# Mutating a minibinder against muconolactone Delta-isomerase

The target is muconolactone Delta-isomerase from Pseudomonadota.

Target sequence: MLFLIHFEVTVPADTPTELKEQLRQGEHARAFEFIEAGKLRRIWRPVGTADTCCIWEADSLEELHAAVRSLPLYPYMKLSVTPLVEHPVAVAWKKEHGPMPAF

Starting binder sequence: SRMTPAQRERLRRDLPGVSEEALDRAFSFVADVLEAGRDPHDPAVVREAFVKYKITPDAFFRAVEVAQ

In silico complex, binder last:
Amino acid sequence: MLFLIHFEVTVPADTPTELKEQLRQGEHARAFEFIEAGKLRRIWRPVGTADTCCIWEADSLEELHAAVRSLPLYPYMKLSVTPLVEHPVAVAWKKEHGPMPAF
Amino acid sequence: SRMTPAQRERLRRDLPGVSEEALDRAFSFVADVLEAGRDPHDPAVVREAFVKYKITPDAFFRAVEVAQ
């Protein structure tokens, strides 16, 4: 199953600088593991923001919930999750032309 | 140690290069947090782990996963 996820991150201003850096490093490392596992499929910065927008693959809501809560920045996040199904245009394209165009 | 052998092996796999003492410290603090009914995803708990007990966020959250 695919999910569109938007992350808004707010780290309190009084957070020690070293802690902020370790949170950033841990977040990158955990994200790379999900990319390698085929779970974090796409990741972007919404234009003009410090937010994150991504396409996440999970086999259940329980898997998705556990994955998101394993991110070091989760305590500082507001999330919105939109479950996705394939659009009829994409289904029709694949029948007529093969795979959807790559990025 | 408060860790089972299986929990320790899982933490070693997830945190390569982290000392056994650091794994024990992270797991013990997380176990205390959970036993006290505190939310390990509370920013105050994350800050306490780092500032007071020198537990990195990576070690902390891996210990949370393993302890649950």
């Amino acid at each position: 199953m695919l999910f569109l996820i938007h992350f808004e991150v707010t780290v309190p201003a009084d957070t020690p600088t070293e802690l902020k850096e370790q949170l950033r490093q841990g977040e990158h490392a955990r994200a790379f593991e999900f990319i390698e596992a085929g779970k974090l499929r796409r990741i972007w910065r919404p234009v003009g923001t410090a937010d994150t927008c991504c396409i996440w693959e999970a086999d259940s809501l329980e898997e998705l919930h556990a994955a998101v809560r394993s991110l070091p920045l989760y305590p500082y996040m507001k999330l919105s999750v939109t479950p996705l199904v394939e659009h009829p245009v994409a289904v029709a394209w694949k029948k007529e032309h093969g795979p959807m165009p790559a990025f | 140690s408060r860790m089972t052998p299986a929990q320790r092996e899982r933490l070693r796999r997830d945190l390569p290069g982290v000392s056994e003492e650091a794994l024990d410290r992270a797991f013990s603090f997380v176990a205390d947090v959970l036993e006290a009914g505190r939310d390990p995803h509370d920013p105050a708990v994350v800050r306490e782990a780092f500032v007071k007990y020198k537990i990195t966020p990576d070690a902390f959250f891996r210990a949370v996963e393993v302890a649950q």

All the structures and binding outcomes here are a model's predictions, and none is measured.

Mutant 1. We begin with binder mutations Arg47 to Trp and Phe50 to Ser, both in helix 3. Arg47 hydrogen-bonds to the backbone of target Asp14 and rests on target Pro16, while Phe50 lies against the target's Glu18, Leu19 and Gln22. Due to this pair, the predicted interaction is badly undermined. The model finds no reliable placement, possibly because tryptophan cannot reproduce arginine's polar reach and serine is too small to replace a ring.

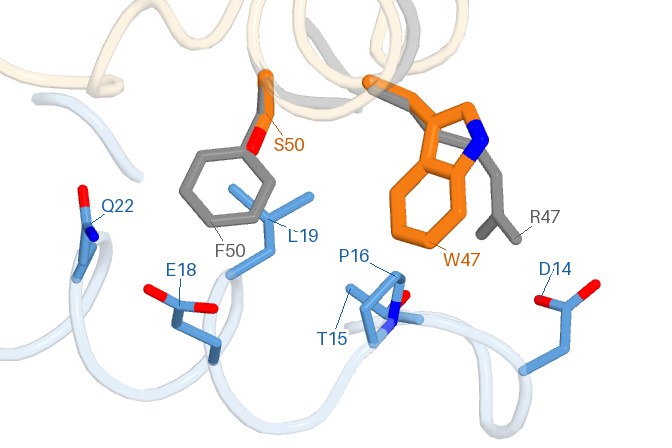
Arg47 to Trp and Phe50 to Ser on the earlier pose, with old side chains gray, new ones orange, and target residues including Asp14, Pro16 and Leu19 blue. In every panel, a dashed line is a polar contact in that particular model; the description keeps to bonds found in a majority of the models.

Mutant 2. Next come His41 to Val and, again, Phe50 to Ser. From a binder loop, His41 hydrogen-bonds to target Arg69, backbone included, and leans on both it and target Tyr74. A note on these mutations: predicted binding goes sharply down. Val41 touches the same residues without hydrogen bonds, and Ser50 reaches only target Leu19. Binder Arg47 slips off target Pro16, and a new salt bridge from binder Asp39 to target Arg69 apparently cannot cover the losses.

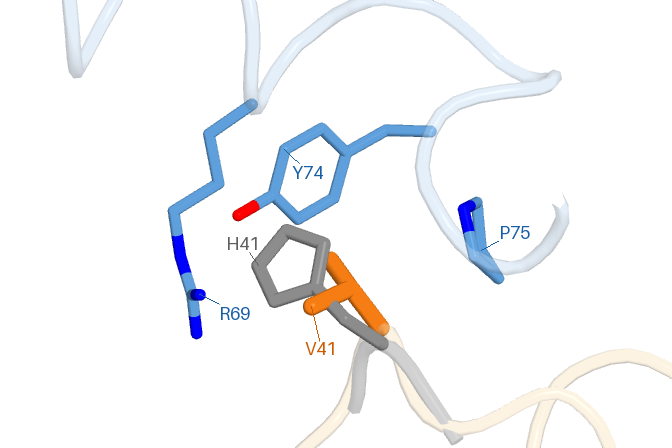
His41 to Val beside target Arg69, Tyr74 and Pro75.

Mutant 3. Here we have Val51 to Thr in helix 3 and Arg62 to Gln in helix 4. Val51 only grazes target Pro16. Arg62 forms a salt bridge with target Glu33 and lies against target Arg30, despite their shared charge. In summary, the pair is a large predicted setback. No dependable pose emerges, and the loss of the charge facing Glu33 is a plausible cause.

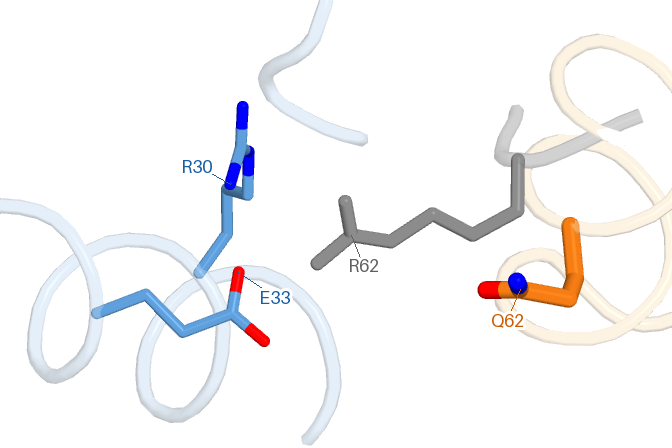
Arg62 to Gln beside target Arg30 and Glu33.

Mutant 4. Now take His41 to Phe with Val46 to Tyr. His41 supplies the hydrogen bonds to target Arg69, and Val46, in helix 3, sits on target Pro75. Our model estimates that the pair greatly diminishes binding, and it cannot place the binder with confidence. Phenylalanine's ring has no hydrogen-bonding group, and tyrosine may be too bulky for the valine's space.

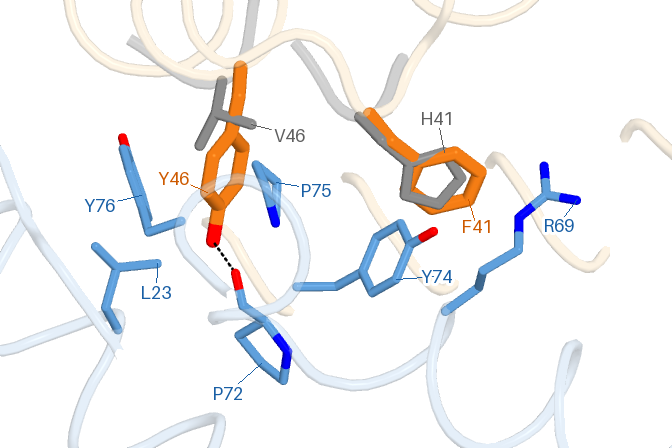
His41 to Phe and Val46 to Tyr near target Arg69, Tyr74, Pro75 and Tyr76.

Mutant 5. Asp58 to Ala and Arg62 to Phe both fall in helix 4, where Asp58 just brushes target Gly26 and Arg62 pairs with target Glu33. In silico, this mutant's affinity declines steeply relative to the running best, still the starting design. Its contacts are uncertain, but phenylalanine cannot form a salt bridge, which may account for part of the drop.

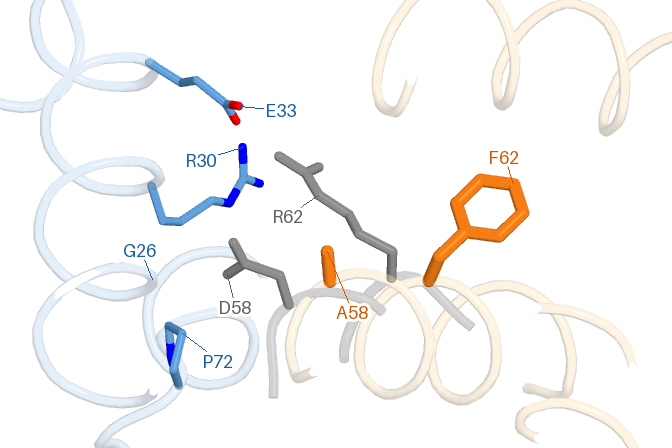
Asp58 to Ala and Arg62 to Phe on the earlier pose, with target Gly26, Arg30, Glu33 and Pro72.

Mutant 6. Back in helix 3, we have Val46 to Ser and Arg47 to Met. Val46 meets target Pro75, and Arg47 holds the target loop at Asp14 and Pro16. Grafting these mutations onto the running best greatly loosens its modelled grip, leaving no trustworthy pose. Serine offers less nonpolar surface and methionine's side chain cannot donate a hydrogen bond, so either could be responsible.

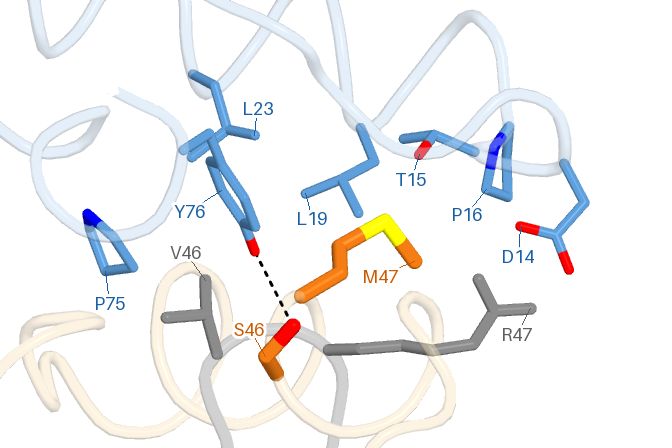
Val46 to Ser and Arg47 to Met near target Asp14, Pro16, Pro75 and Tyr76.

Mutant 7. Val46 to Asp and Phe50 to Ile replace the side chains resting on target Pro75 and on the target helix around Leu19. Due to these mutations, the computed interaction is severely undermined, and the binder's position is unresolved. Burying a charge against proline is probably costly, and branched isoleucine may fit the helix less well than a flat ring.

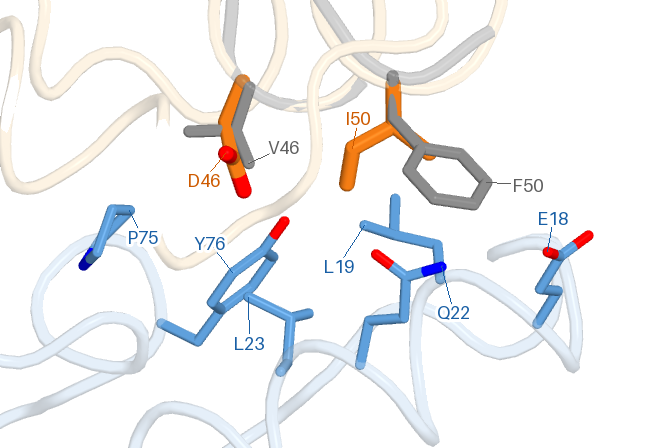
Val46 to Asp and Phe50 to Ile on the earlier pose, with target Glu18, Leu19, Gln22 and Pro75.

Mutant 8. Consider His41 to Tyr with Asp58 to Leu. His41 engages target Arg69 and Tyr74, while Asp58 scarcely reaches target Gly26. A note on this pair: predicted binding goes up, and both mutations enter the running best. Tyr41 keeps both neighbours and a hydrogen bond to Arg69, though the backbone bond goes. Leu58 skims target Gly26, Ala29, Arg30 and Pro72, and binder Arg47 gains contact with target Leu19. A hydrogen-bonding ring and a nonpolar leucine may each suit their site, but we cannot divide the credit.

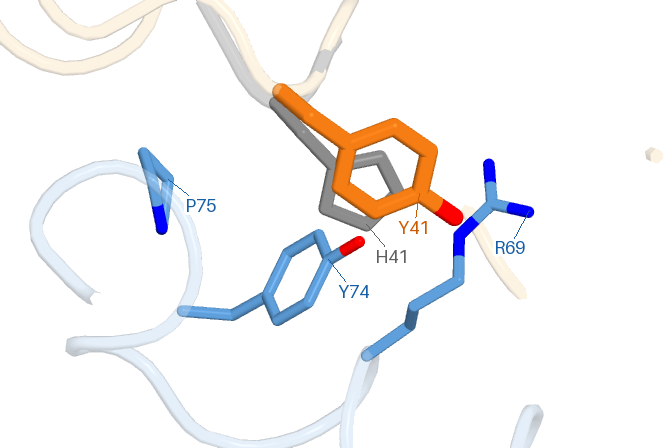
His41 to Tyr beside target Arg69, Tyr74 and Pro75.

Mutant 9. On this new background come Asp42 to Pro and Arg62 to Phe. Asp42, in a binder loop, lightly touches target Pro75, and Arg62 bridges to target Glu33. The summary for these two is a major predicted setback. Pro42 keeps the light touch, and binder Leu58 settles onto target Gly26. Phe62 still lies against target Arg30, but the salt bridge is gone, suggesting that packing alone is insufficient there. Proline may also strain the loop.

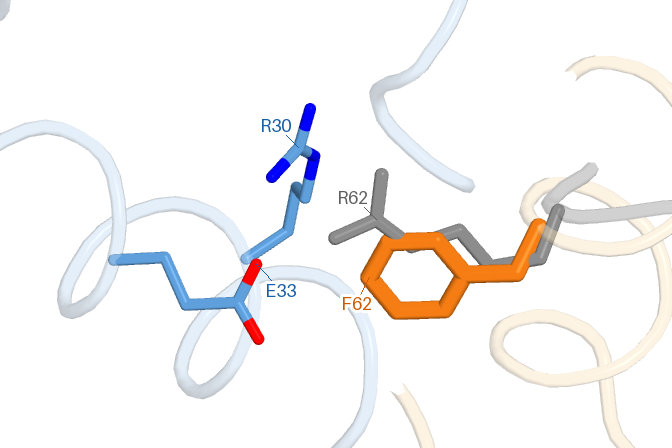
Arg62 to Phe beside target Arg30 and Glu33.

Mutant 10. Next are Pro43 to Phe and Arg62 to Gln. Pro43, in helix 3, nestles against target Pro75 and Tyr76, while Arg62 meets target Arg30 and Glu33. Our model estimates that the pair sharply diminishes binding. Phe43 keeps Tyr76 but trades Pro75 for target Pro12, and binder Val46 loses Pro75 too. Gln62 only grazes arginine's former partners. The bulky ring may disturb a close fit, compounding the loss of charge.

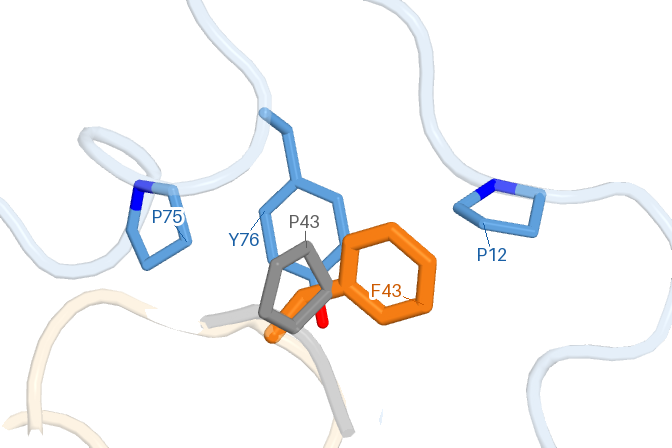
Pro43 to Phe beside target Pro12, Pro75 and Tyr76.

Mutant 11. Now Phe50 to Arg accompanies Arg62 to Gln. The old residues cover the target helix around Leu19 and pair with target Glu33, respectively. In silico, affinity falls far below that of the running best. No convincing pose appears. Although arginine could in principle pair with target Glu18, it is probably a poor substitute for a ring against leucine.

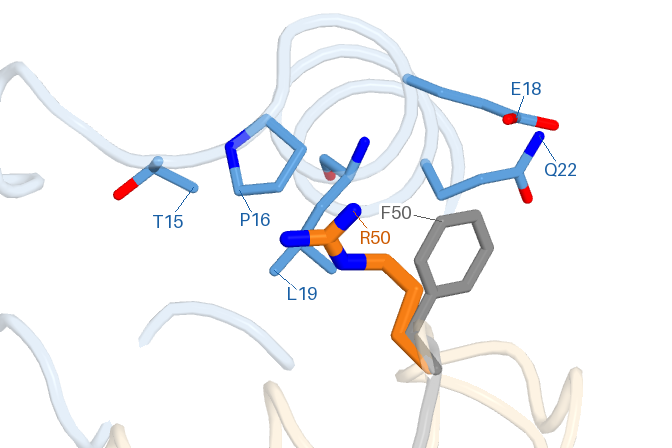
Phe50 to Arg on the earlier pose, with target Glu18, Leu19 and Gln22.

Mutant 12. Take Tyr41 to Leu and Arg62 to Ile. Tyr41 hydrogen-bonds to target Arg69, and Arg62 complements target Glu33. Grafting the pair onto the running best is predicted to loosen its grip drastically. The model settles on no firm arrangement, perhaps because both polar links give way to plain hydrocarbon.

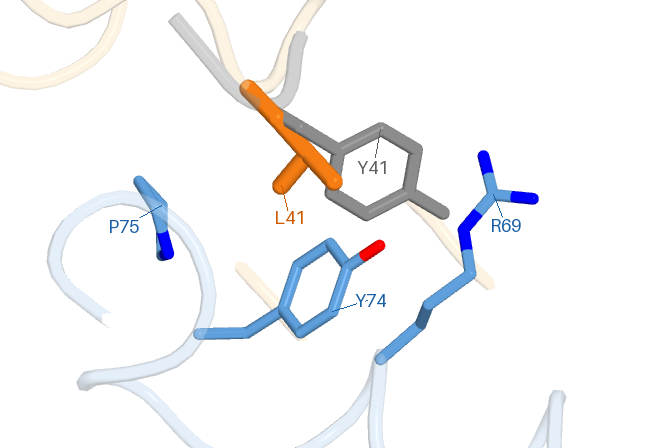
Tyr41 to Leu on the earlier pose, with target Arg69, Tyr74 and Pro75.

Mutant 13. Leu58 to Gln and Arg62 to Gln alter the binder surface facing the target helix from Gly26 to Glu33. Due to these mutations, the predicted interaction is undermined, plainly but less severely than in the other setbacks so far. Gln58 brushes target Gly26 and Ala29, Gln62 just reaches target Arg30, and binder Arg47 leaves target Pro16. The missing salt bridge again looks relevant, and the milder fall hints that the partner mutations in mutants 10 and 11 do harm of their own.

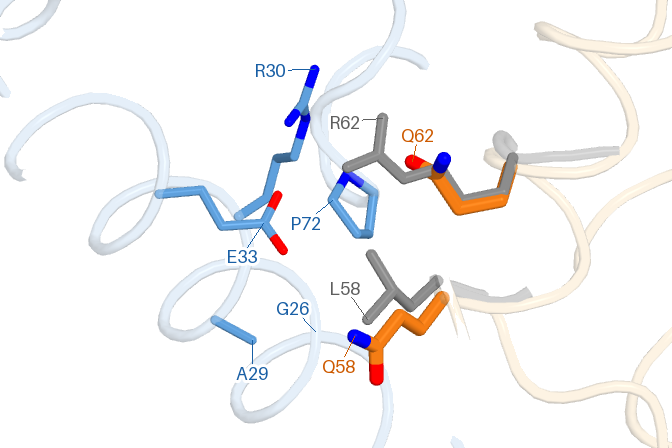
Leu58 to Gln and Arg62 to Gln near target Gly26, Ala29, Arg30, Glu33 and Pro72.

Mutant 14. Here Pro43 to Val joins Arg62 to Phe. Pro43 rests on target Pro75 and Tyr76, and Arg62 pairs with target Glu33. A note on this combination: computed binding goes far down, and the new contacts cannot be read reliably. Besides the lost charge, valine may lack the shape that fits proline to the start of this helix.

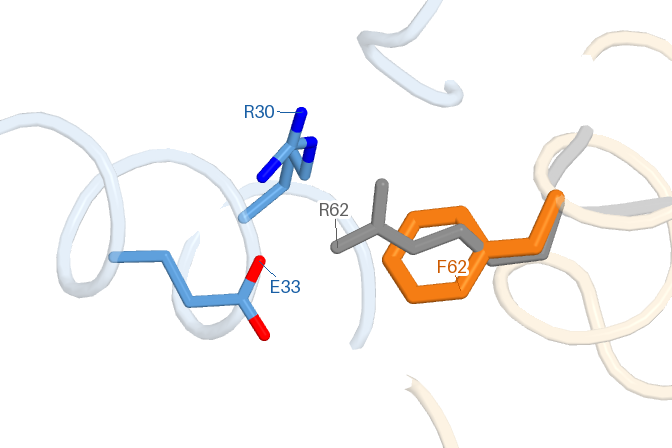
Arg62 to Phe on the earlier pose, with target Arg30 and Glu33.

Mutant 15. We turn to Tyr41 to Glu and Arg62 to Val. Tyr41 lies against target Arg69 and Tyr74, and Arg62 meets target Arg30 and Glu33. In summary, the pair is a severe predicted setback, with no secure pose. Glutamate might attract Arg69, but any such benefit seems too small to offset removing both the ring and the salt bridge.

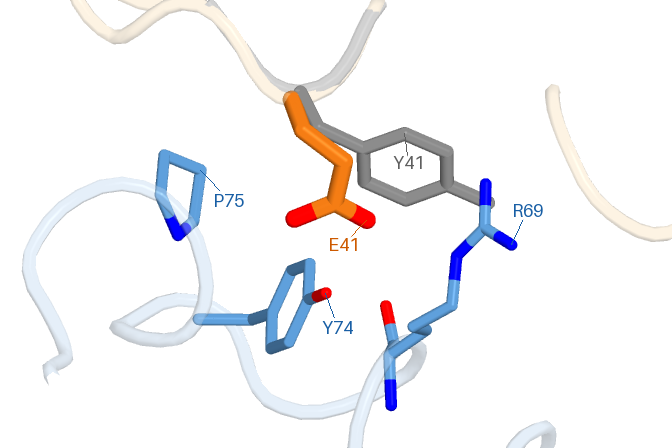
Tyr41 to Glu on the earlier pose, with target Arg69, Tyr74 and Pro75.

Mutant 16. Consider Asp24 to Glu and Phe61 to Met. Asp24, in binder helix 2, has no lasting contact with the target, while Phe61, in helix 4, sits on target Pro72 and Pro75. Our model estimates that the pair boosts binding, so both mutations are kept. Glu24 also makes no steady contact, and Met61 keeps Pro75 while exchanging Pro72 for target Leu71. Flexible methionine may fit this nonpolar patch better, although an indirect effect of Glu24 cannot be excluded.

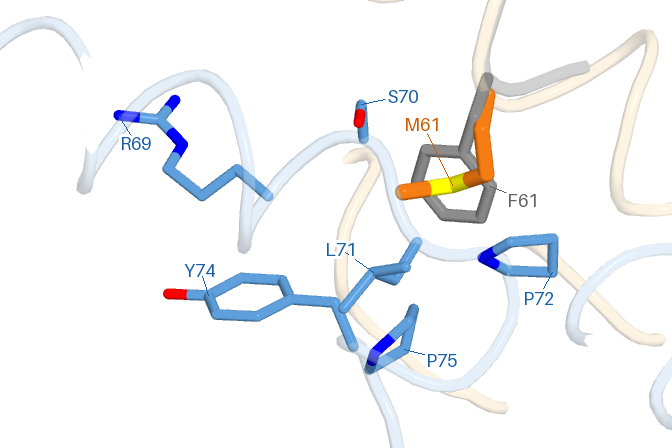
Phe61 to Met beside target Leu71, Pro72 and Pro75.

The overall best is therefore mutant 16, carrying Asp24 to Glu, His41 to Tyr, Asp58 to Leu and Phe61 to Met. It is predicted to bind far better than the starting design, and its interface is modelled with confidence.

Final binder sequence: SRMTPAQRERLRRDLPGVSEEALERAFSFVADVLEAGRDPYDPAVVREAFVKYKITPLAFMRAVEVAQ

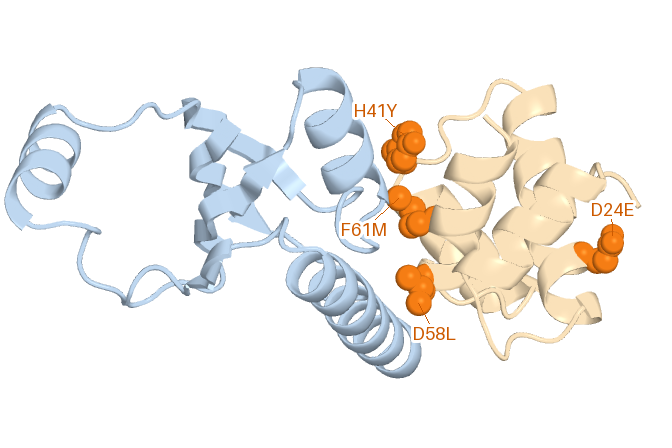
The final complex, with the target pale blue, the binder pale orange, and side chains that differ from the start as orange spheres.

So what does this target want? Along its loop from Leu71 to Tyr76, the predictions favor compact or flexible nonpolar side chains: binder Pro43 and Val46 on target Pro75 and Tyr76, binder Met61 on target Leu71 and Pro75, and binder Leu58 between target Pro72 and Gly26. On the target helix around Leu19 and Gln22, they favor keeping the binder's aromatic Phe50, alongside Pro57, which is never varied.

The favored polar contacts come from three binder positions. Tyr41 provides a ring that both packs and hydrogen-bonds at target Arg69. Arg47 lies over target Pro16 and Leu19, and holds target Asp14 through a backbone hydrogen bond and, in the final design, a salt bridge. Arg62 pairs with target Glu33, and every mutant replacing it fares worse.

Because the mutations all come in pairs, these preferences remain inferences. With that caution, the predictions argue against removing either arginine, replacing Phe50, putting bulky or polar side chains at binder positions 43 and 46, or giving up the hydrogen-bonding ring at binder position 41.